Engineer: How does a small helical binder hold a surface where hydrocarbon patches lie among amides and charged groups? That is the problem on this mostly helical face of tRNA-specific adenosine deaminase from Gammaproteobacteria.

The target sequence is: MLSNRIAVSQRDTAYMQLALNQAAHAKRSHEVPIGAILVWNDHVIATAYNQTLTRCDPTAHAEIVVLQETAKQLKNHRLLDATLYVTLEPCLMCVGAMIQARIKRLVFGAYDARLGTIMHQLHRLKGLNHSFEVAEGVLSEACSKELKQFFKYKRCRHGA

The starting minibinder, 64 residues long, is: QYEPYVVAMLASAVREMLEEGDSEESVRRFATSAIKFFPSPKSRREGRKAVKQILKEHKRRLAQ

The two are predicted to dock like this:
Amino acid sequence: MLSNRIAVSQRDTAYMQLALNQAAHAKRSHEVPIGAILVWNDHVIATAYNQTLTRCDPTAHAEIVVLQETAKQLKNHRLLDATLYVTLEPCLMCVGAMIQARIKRLVFGAYDARLGTIMHQLHRLKGLNHSFEVAEGVLSEACSKELKQFFKYKRCRHGA
Amino acid sequence: QYEPYVVAMLASAVREMLEEGDSEESVRRFATSAIKFFPSPKSRREGRKAVKQILKEHKRRLAQ
Repeated sequence: MLSNRIAVSQRDTAYMQLALNQAAHAKRSHEVPIGAILVWNDHVIATAYNQTLTRCDPTAHAEIVVLQETAKQLKNHRLLDATLYVTLEPCLMCVGAMIQARIKRLVFGAYDARLGTIMHQLHRLKGLNHSFEVAEGVLSEACSKELKQFFKYKRCRHGA
Repeated sequence: QYEPYVVAMLASAVREMLEEGDSEESVRRFATSAIKFFPSPKSRREGRKAVKQILKEHKRRLAQ
């Protein structure tokens, strides 16, 4: 079990709002509007947004970019005591990256219906040598709204 | 229009931290790092002003 609690503080809400601001940067670059921040020792170390199109890199999700930036700044591939905030429920790749980085806690905003059960099924995976706390649904409506508006715009352009 | 939301949420978080007994040092560390990533110079100025006011009010309560 990666999480026994889903308690959310006003600090978590403030951090998720910062991640949402990063999602706006992705939107302006025509990327899927997903943002992330990494908190270490009670302060924001790094921010990132989705850059898969900009970097021509299918792995350049907000979570991956922010983990890479934080690791470079700390000169350490292990990010113990780090809390990662991301505006959308992470995919399997990003969960794997968080395990490799040994983060302490994940906080995510919107749920991804396509991924649906990854966070609920992690306990069934054998061989994992790390777990992290999870808080879910922080500013979920605001996070969902950004994604829905982005994909609605795309449908209107193509549906004509 | 997003700018009022980041400042308001910061202020709420700072007040909650103080009510829970967090130190002024922890509050300043949190706020300084968060404000650095606010979306505009105006929002950063407003954030710093809000934190300064909240800490001033907190010090007055402790002195009473």

Analyst: It has to cover nonpolar surface while leaving polar groups a partner or access to water. The structures here are modeled, so every effect on binding is a prediction rather than a measurement. Each candidate is compared with the parent, meaning the best design so far.

Engineer: What does Arg29 to Gln do, in the binder's second helix?

Analyst: It is predicted to be harmful. Arg29 only grazes the target's Asn41, Asp42 and His43, yet with Gln the binder has no reliable placement. Losing a positive charge near Asp42 may matter, but such light contacts do not establish a cause.

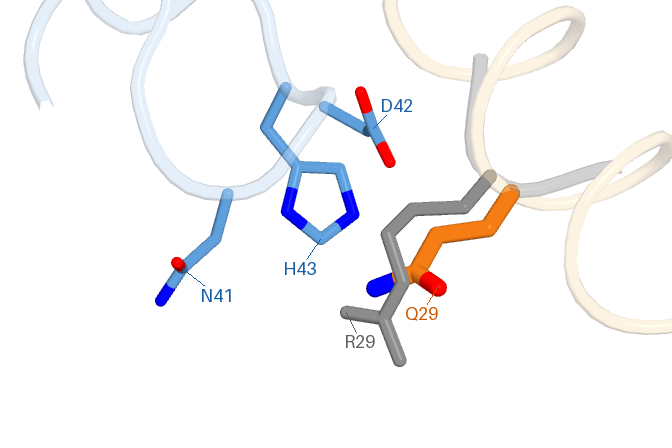
Arg29 to Gln is shown with the old side chain gray, the new one orange, and target residues Asn41, Asp42 and His43 blue. Dashes in these pictures mark polar contacts in a single prediction; some don't hold up in repeat predictions, and the text doesn't count them.

Engineer: And Phe37 to Gln, farther along that helix?

Analyst: This mutation is also predicted to be harmful. The parent's ring rests against Val44 and Thr47 in the target's strand region, while the candidate's binding position is uncertain. A flexible, polar amide is probably a poor substitute for a broad nonpolar face.

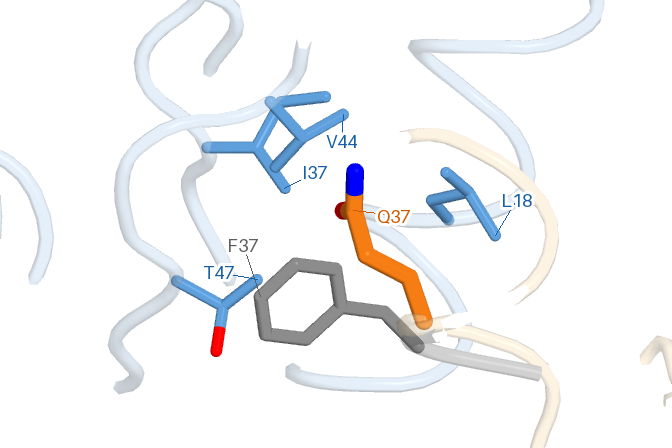
Phe37 to Gln is overlaid on the parent's pose, near target residues Leu18, Ile37, Val44 and Thr47.

Engineer: How about Phe30 to His, also in the second helix?

Analyst: The prediction is that it is harmful. Phe30 lies against the target's Arg11 and Tyr15, and with His no dependable complex emerges. Those neighbors offer a hydrocarbon stalk and an aromatic ring, which may suit phenyl better than the smaller, more polar imidazole.

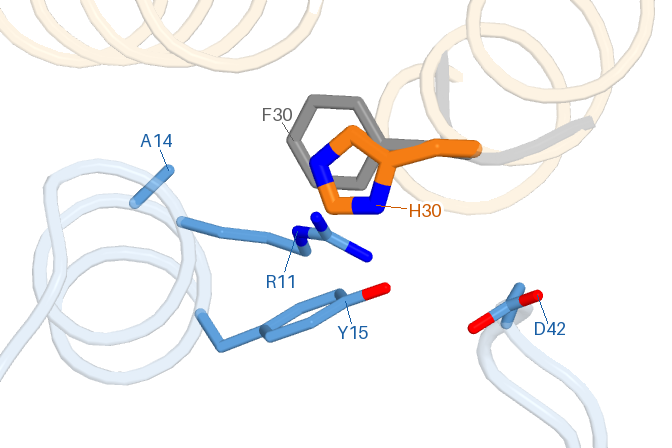
Phe30 to His is overlaid on the parent's pose, among target residues Arg11, Ala14, Tyr15 and Asp42.

Engineer: In the first helix, what comes of Glu16 to Asp?

Analyst: It is predicted to be harmful. Glu16 touches the target's Ser9 and Gln10 and hydrogen-bonds to the Gln10 backbone. Asp keeps the charge, but the binder's placement becomes doubtful. Being one carbon shorter, it may not reach that backbone.

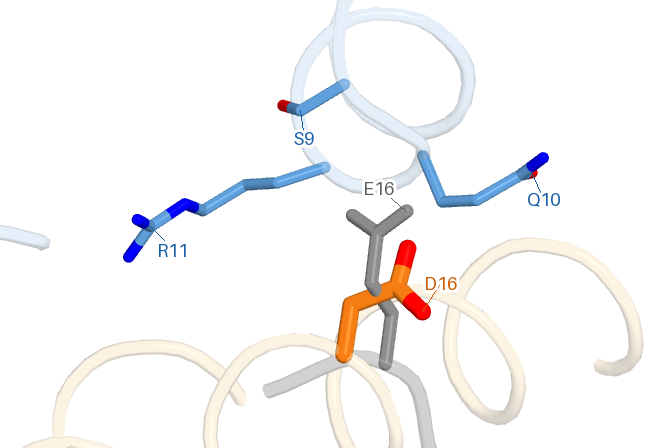
Glu16 to Asp appears beside target residues Ser9, Gln10 and Arg11.

Engineer: What happens with Phe30 to Trp?

Analyst: Trp is predicted to be harmful too. The parent's contacts with target Arg11 and Tyr15 give way to an uncertain arrangement. Since both a smaller and a larger ring fare worse, I infer that this spot prefers the shape and nonpolar character of Phe.

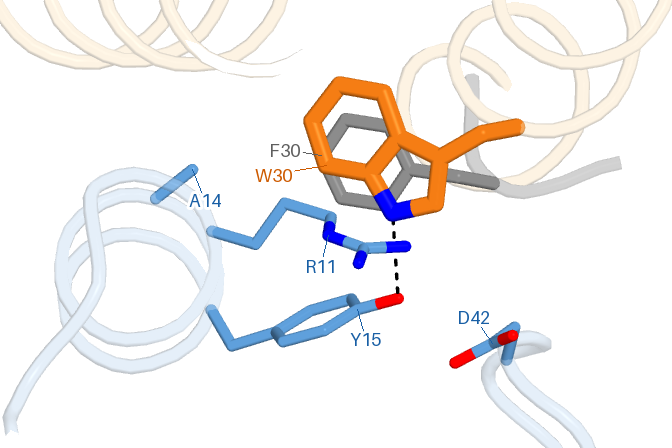
Target residues Arg11, Ala14, Tyr15 and Asp42 are drawn around Phe30 to Trp.

Engineer: And Ser12 to Leu, in the first helix?

Analyst: That is predicted to be harmless, with no real gain, so Ser stays. Either side chain leans on the target's Gln10, and the added hydrocarbon finds no new partner. Elsewhere, binder Tyr2 loses its hydrogen bond to target Glu146 without an evident net cost.

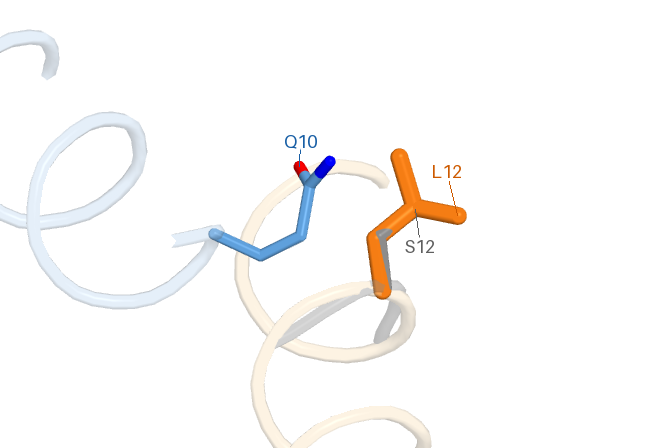
Ser12 to Leu is shown next to target Gln10.

Engineer: What about Tyr5 to Glu, near the start of that helix?

Analyst: It is predicted to be helpful, and this candidate becomes the parent. Tyr5 hardly meets the target's Gln17, whereas Glu5 settles against it. A flexible polar side chain may fit beside that amide more easily than a bulky ring, although no hydrogen bond between them appears.

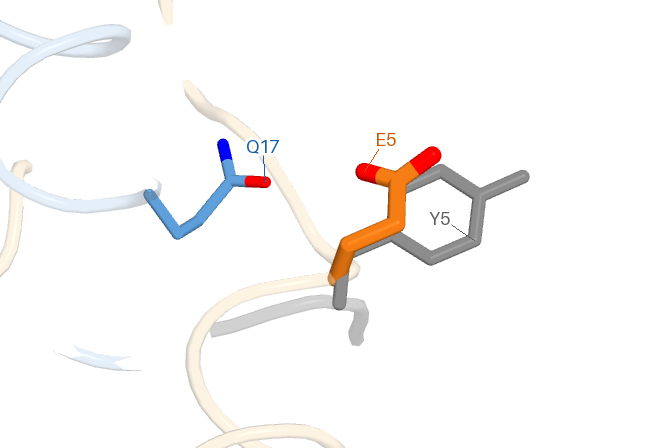
Tyr5 to Glu is shown beside target Gln17.

Engineer: With Glu5 in place, how does Ala13 to Asn fare?

Analyst: It is predicted to be very harmful. Ala13, in the first helix, tucks its methyl group against the target's Gln10 and Arg11. With Asn, the binder cannot be placed convincingly. The helices probably approach too closely here to admit a larger, polar group.

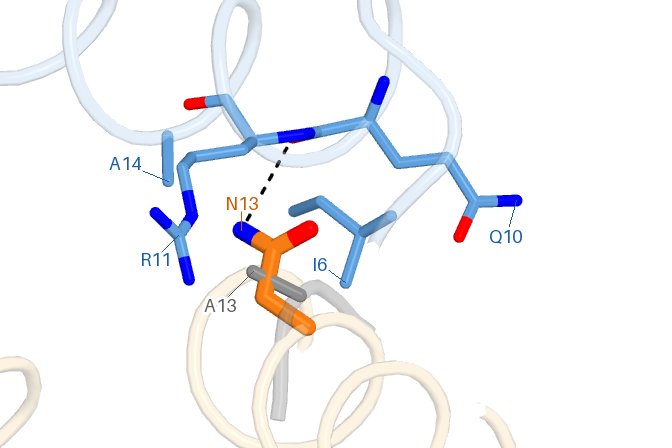
Ala13 to Asn appears among target residues Ile6, Gln10, Arg11 and Ala14.

Engineer: One helical turn along, what does Met17 to Lys do?

Analyst: The mutation is predicted to be harmless but no improvement, so Met remains. Lys keeps Met's contact with target Arg11 and adds a salt bridge to target Asp42, but brings a positive charge close to Arg11. That arginine trades its salt bridge with binder Asp22 for bridges with binder Glu16 and Glu20, and its backbone gains a hydrogen bond with Glu16. The gains and costs plausibly cancel.

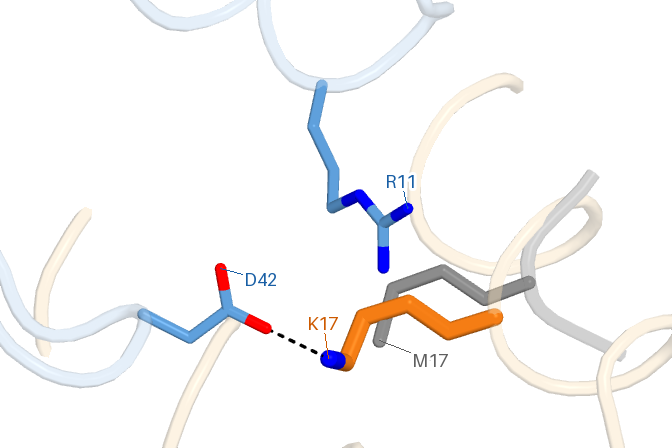
Met17 to Lys is drawn with target residues Arg11 and Asp42.

Engineer: What is the outcome for Glu16 to Phe?

Analyst: It is predicted to be severely harmful. Glu's contact and backbone hydrogen bond with target Gln10 give way to a complex too uncertain to interpret. A phenyl ring cannot make that bond, and its bulk may also crowd the site.

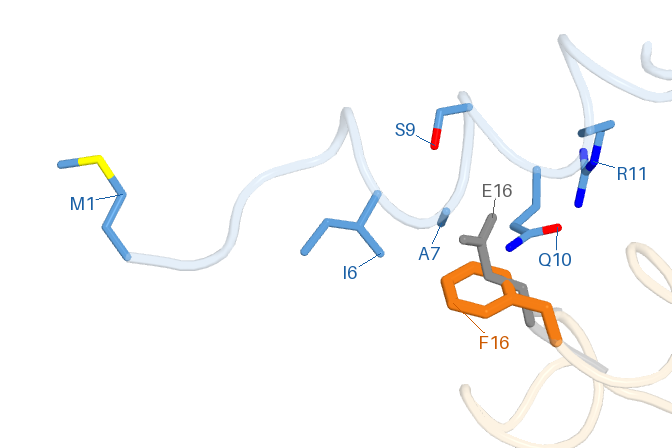
Glu16 to Phe is shown with target residues including Ser9, Gln10 and Arg11.

Engineer: And Glu16 to His?

Analyst: His is predicted to be harmful as well. It still touches the target's Gln10, but the backbone hydrogen bond is gone. Binder Ser12 picks up its own hydrogen bond to Gln10, which apparently does not compensate.

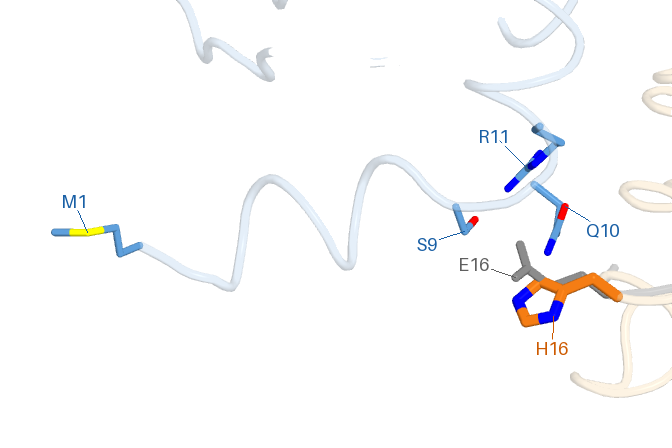
Glu16 to His appears near target residues Met1, Ser9, Gln10 and Arg11.

Engineer: How does Met9 to His come out, in the first helix?

Analyst: It is predicted to be very helpful, and His9 joins Glu5 in the parent. Met lies across the target's Thr13, Ala14, Gln17 and Leu139, and His keeps all but Leu139. A compact polar ring may suit the polar Thr13 and Gln17, though the contacts alone do not explain so large a gain.

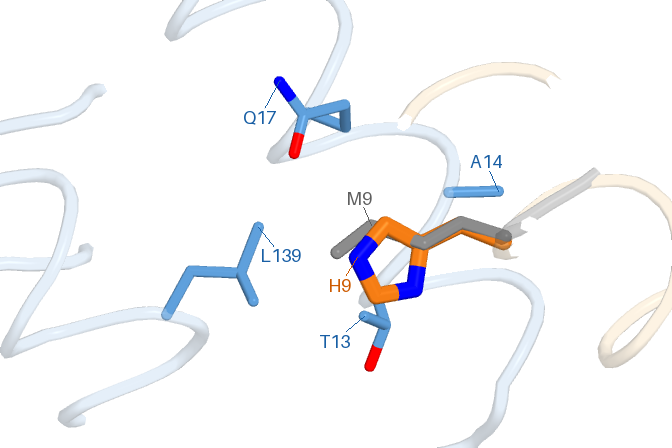
Met9 to His is drawn against target residues Thr13, Ala14, Gln17 and Leu139.

Engineer: From that parent, what about His9 to Tyr?

Analyst: That mutation is predicted to be harmful. Tyr retains the contacts with target Thr13, Ala14 and Gln17 and also reaches Leu139, so touching more residues is no guarantee of improvement. The smaller His ring may simply fit better than either Tyr or Met.

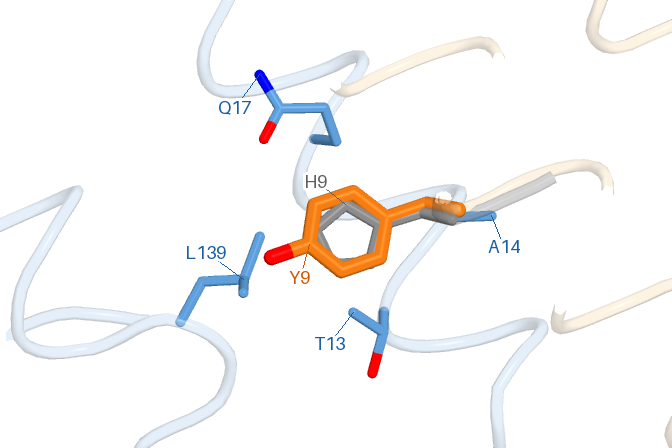
His9 to Tyr is shown with target residues Thr13, Ala14, Gln17 and Leu139.

Engineer: What does Glu16 to Thr give?

Analyst: Thr is predicted to be harmful. It stays against target Gln10 without Glu's backbone hydrogen bond, while binder Ser12 swaps its packing against Gln10 for a hydrogen bond. Taken with Asp, Phe and His, this suggests that position 16 needs both the reach and the carboxylate of Glu.

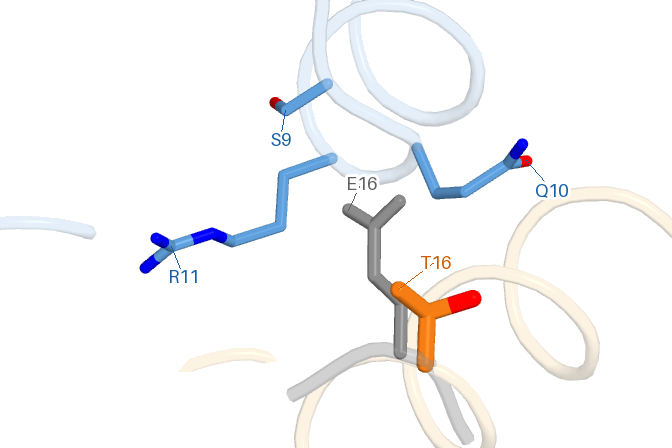
Target residues Ser9, Gln10 and Arg11 are drawn beside Glu16 to Thr.

Engineer: And Ala13 to Thr?

Analyst: It is predicted to be strongly harmful. Where Ala nestles against target Gln10 and Arg11, Thr leaves the binding arrangement unresolved. As with Asn, lack of room is a likely reason, and Thr's branched side chain is also less favorable in a helix.

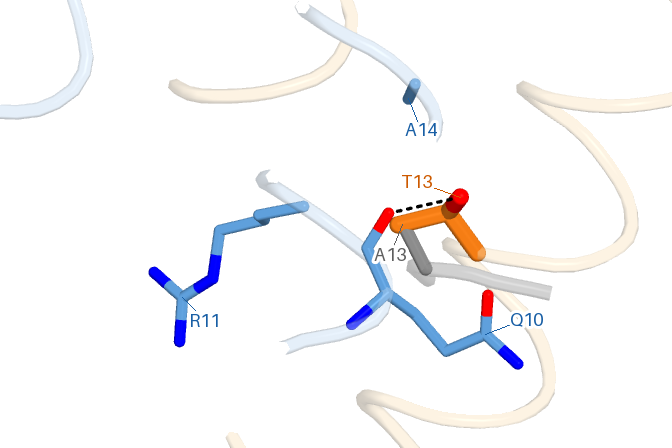
Ala13 to Thr appears next to target residues Gln10, Arg11 and Ala14.

Engineer: How about Val6 to Asn, early in the first helix?

Analyst: This one is predicted to be helpful, so Asn6 is carried forward with Glu5 and His9. Asn keeps Val's contact with target Gln17 and adds a hydrogen bond to target Asn21, which Val's side chain cannot make. Binder His9 now reaches target Leu139, and binder Phe37 reaches target Leu18, while binder Tyr2 and Ser33 lose contact with target Asn21 and His43, respectively. The new bond is a plausible cause, though those shifts may contribute.

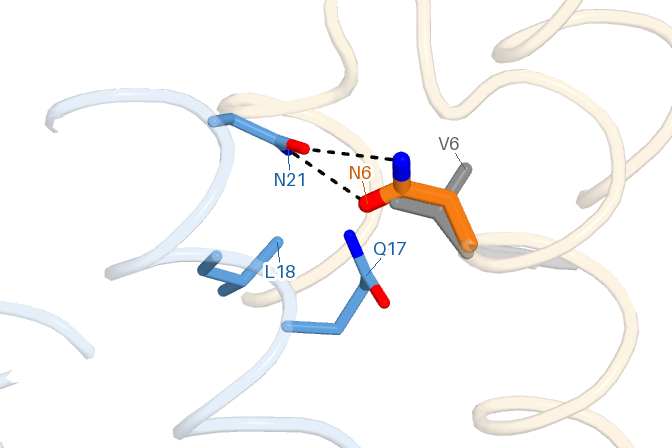
Val6 to Asn is shown near target residues Gln17, Leu18 and Asn21.

Engineer: What happens with Ser12 to Ala?

Analyst: It is predicted to be harmless, about level with the parent, which keeps Ser. Ala touches target Gln10 just as Ser does. Since Leu is also tolerated, neither the hydroxyl nor the exact size seems important here.

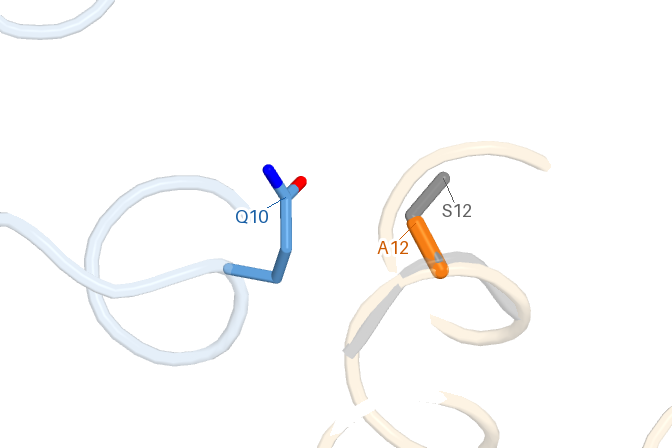
Ser12 to Ala is drawn beside target Gln10.

Engineer: And Pro39 to Leu, in the loop after the second helix?

Analyst: Leu is predicted to be very harmful. Pro39 only brushes the target's Asn21, yet the candidate has no trustworthy bound position. That faint contact does not explain the loss. Proline's rigid backbone may shape the loop that positions binder Phe37 and Phe38.

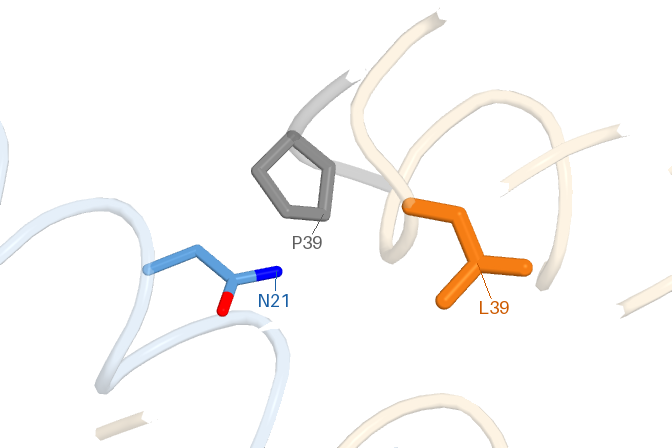
Pro39 to Leu is overlaid on the parent's pose, beside target Asn21.

Engineer: Which design is best overall?

Analyst: The one combining Tyr5 to Glu, Val6 to Asn and Met9 to His. It is predicted to be far better than the starting design, and its interface is modeled with confidence.

Its sequence is: QYEPENVAHLASAVREMLEEGDSEESVRRFATSAIKFFPSPKSRREGRKAVKQILKEHKRRLAQ

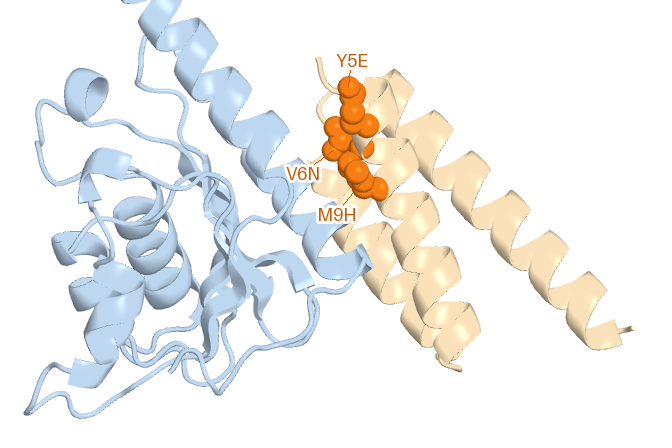
The whole final complex is shown with the target pale blue, the binder pale orange, and the mutated side chains Glu5, Asn6 and His9 as orange spheres.

Engineer: So what does this target want from a binder?

Analyst: The predictions favor polar side chains early in the binder's first helix: Glu5 against target Gln17, Asn6 hydrogen-bonding to target Asn21, and a compact His9 over target Thr13, Ala14 and Gln17. Farther along, they favor a tiny Ala13 against target Gln10 and Arg11, and a Glu16 long enough to reach the Gln10 backbone.

On the second helix they favor nonpolar rings, with Phe30 against target Arg11 and Tyr15, and Phe37 against target Leu18, Val44 and Thr47. Binder Tyr2 and Ser33 hydrogen-bond to target Glu146 and the Val44 backbone, respectively, and binder Phe38 covers target Leu18, though no candidate tests those three.

Binder position 12 tolerates Leu or Ala, and position 17 tolerates Lys, without predicted gain. The predictions argue against enlarging Ala13, replacing Glu16, putting Tyr at position 9, changing the Phe30 ring or making position 37 polar. They also favor keeping Arg29 and Pro39, however lightly those two touch the target.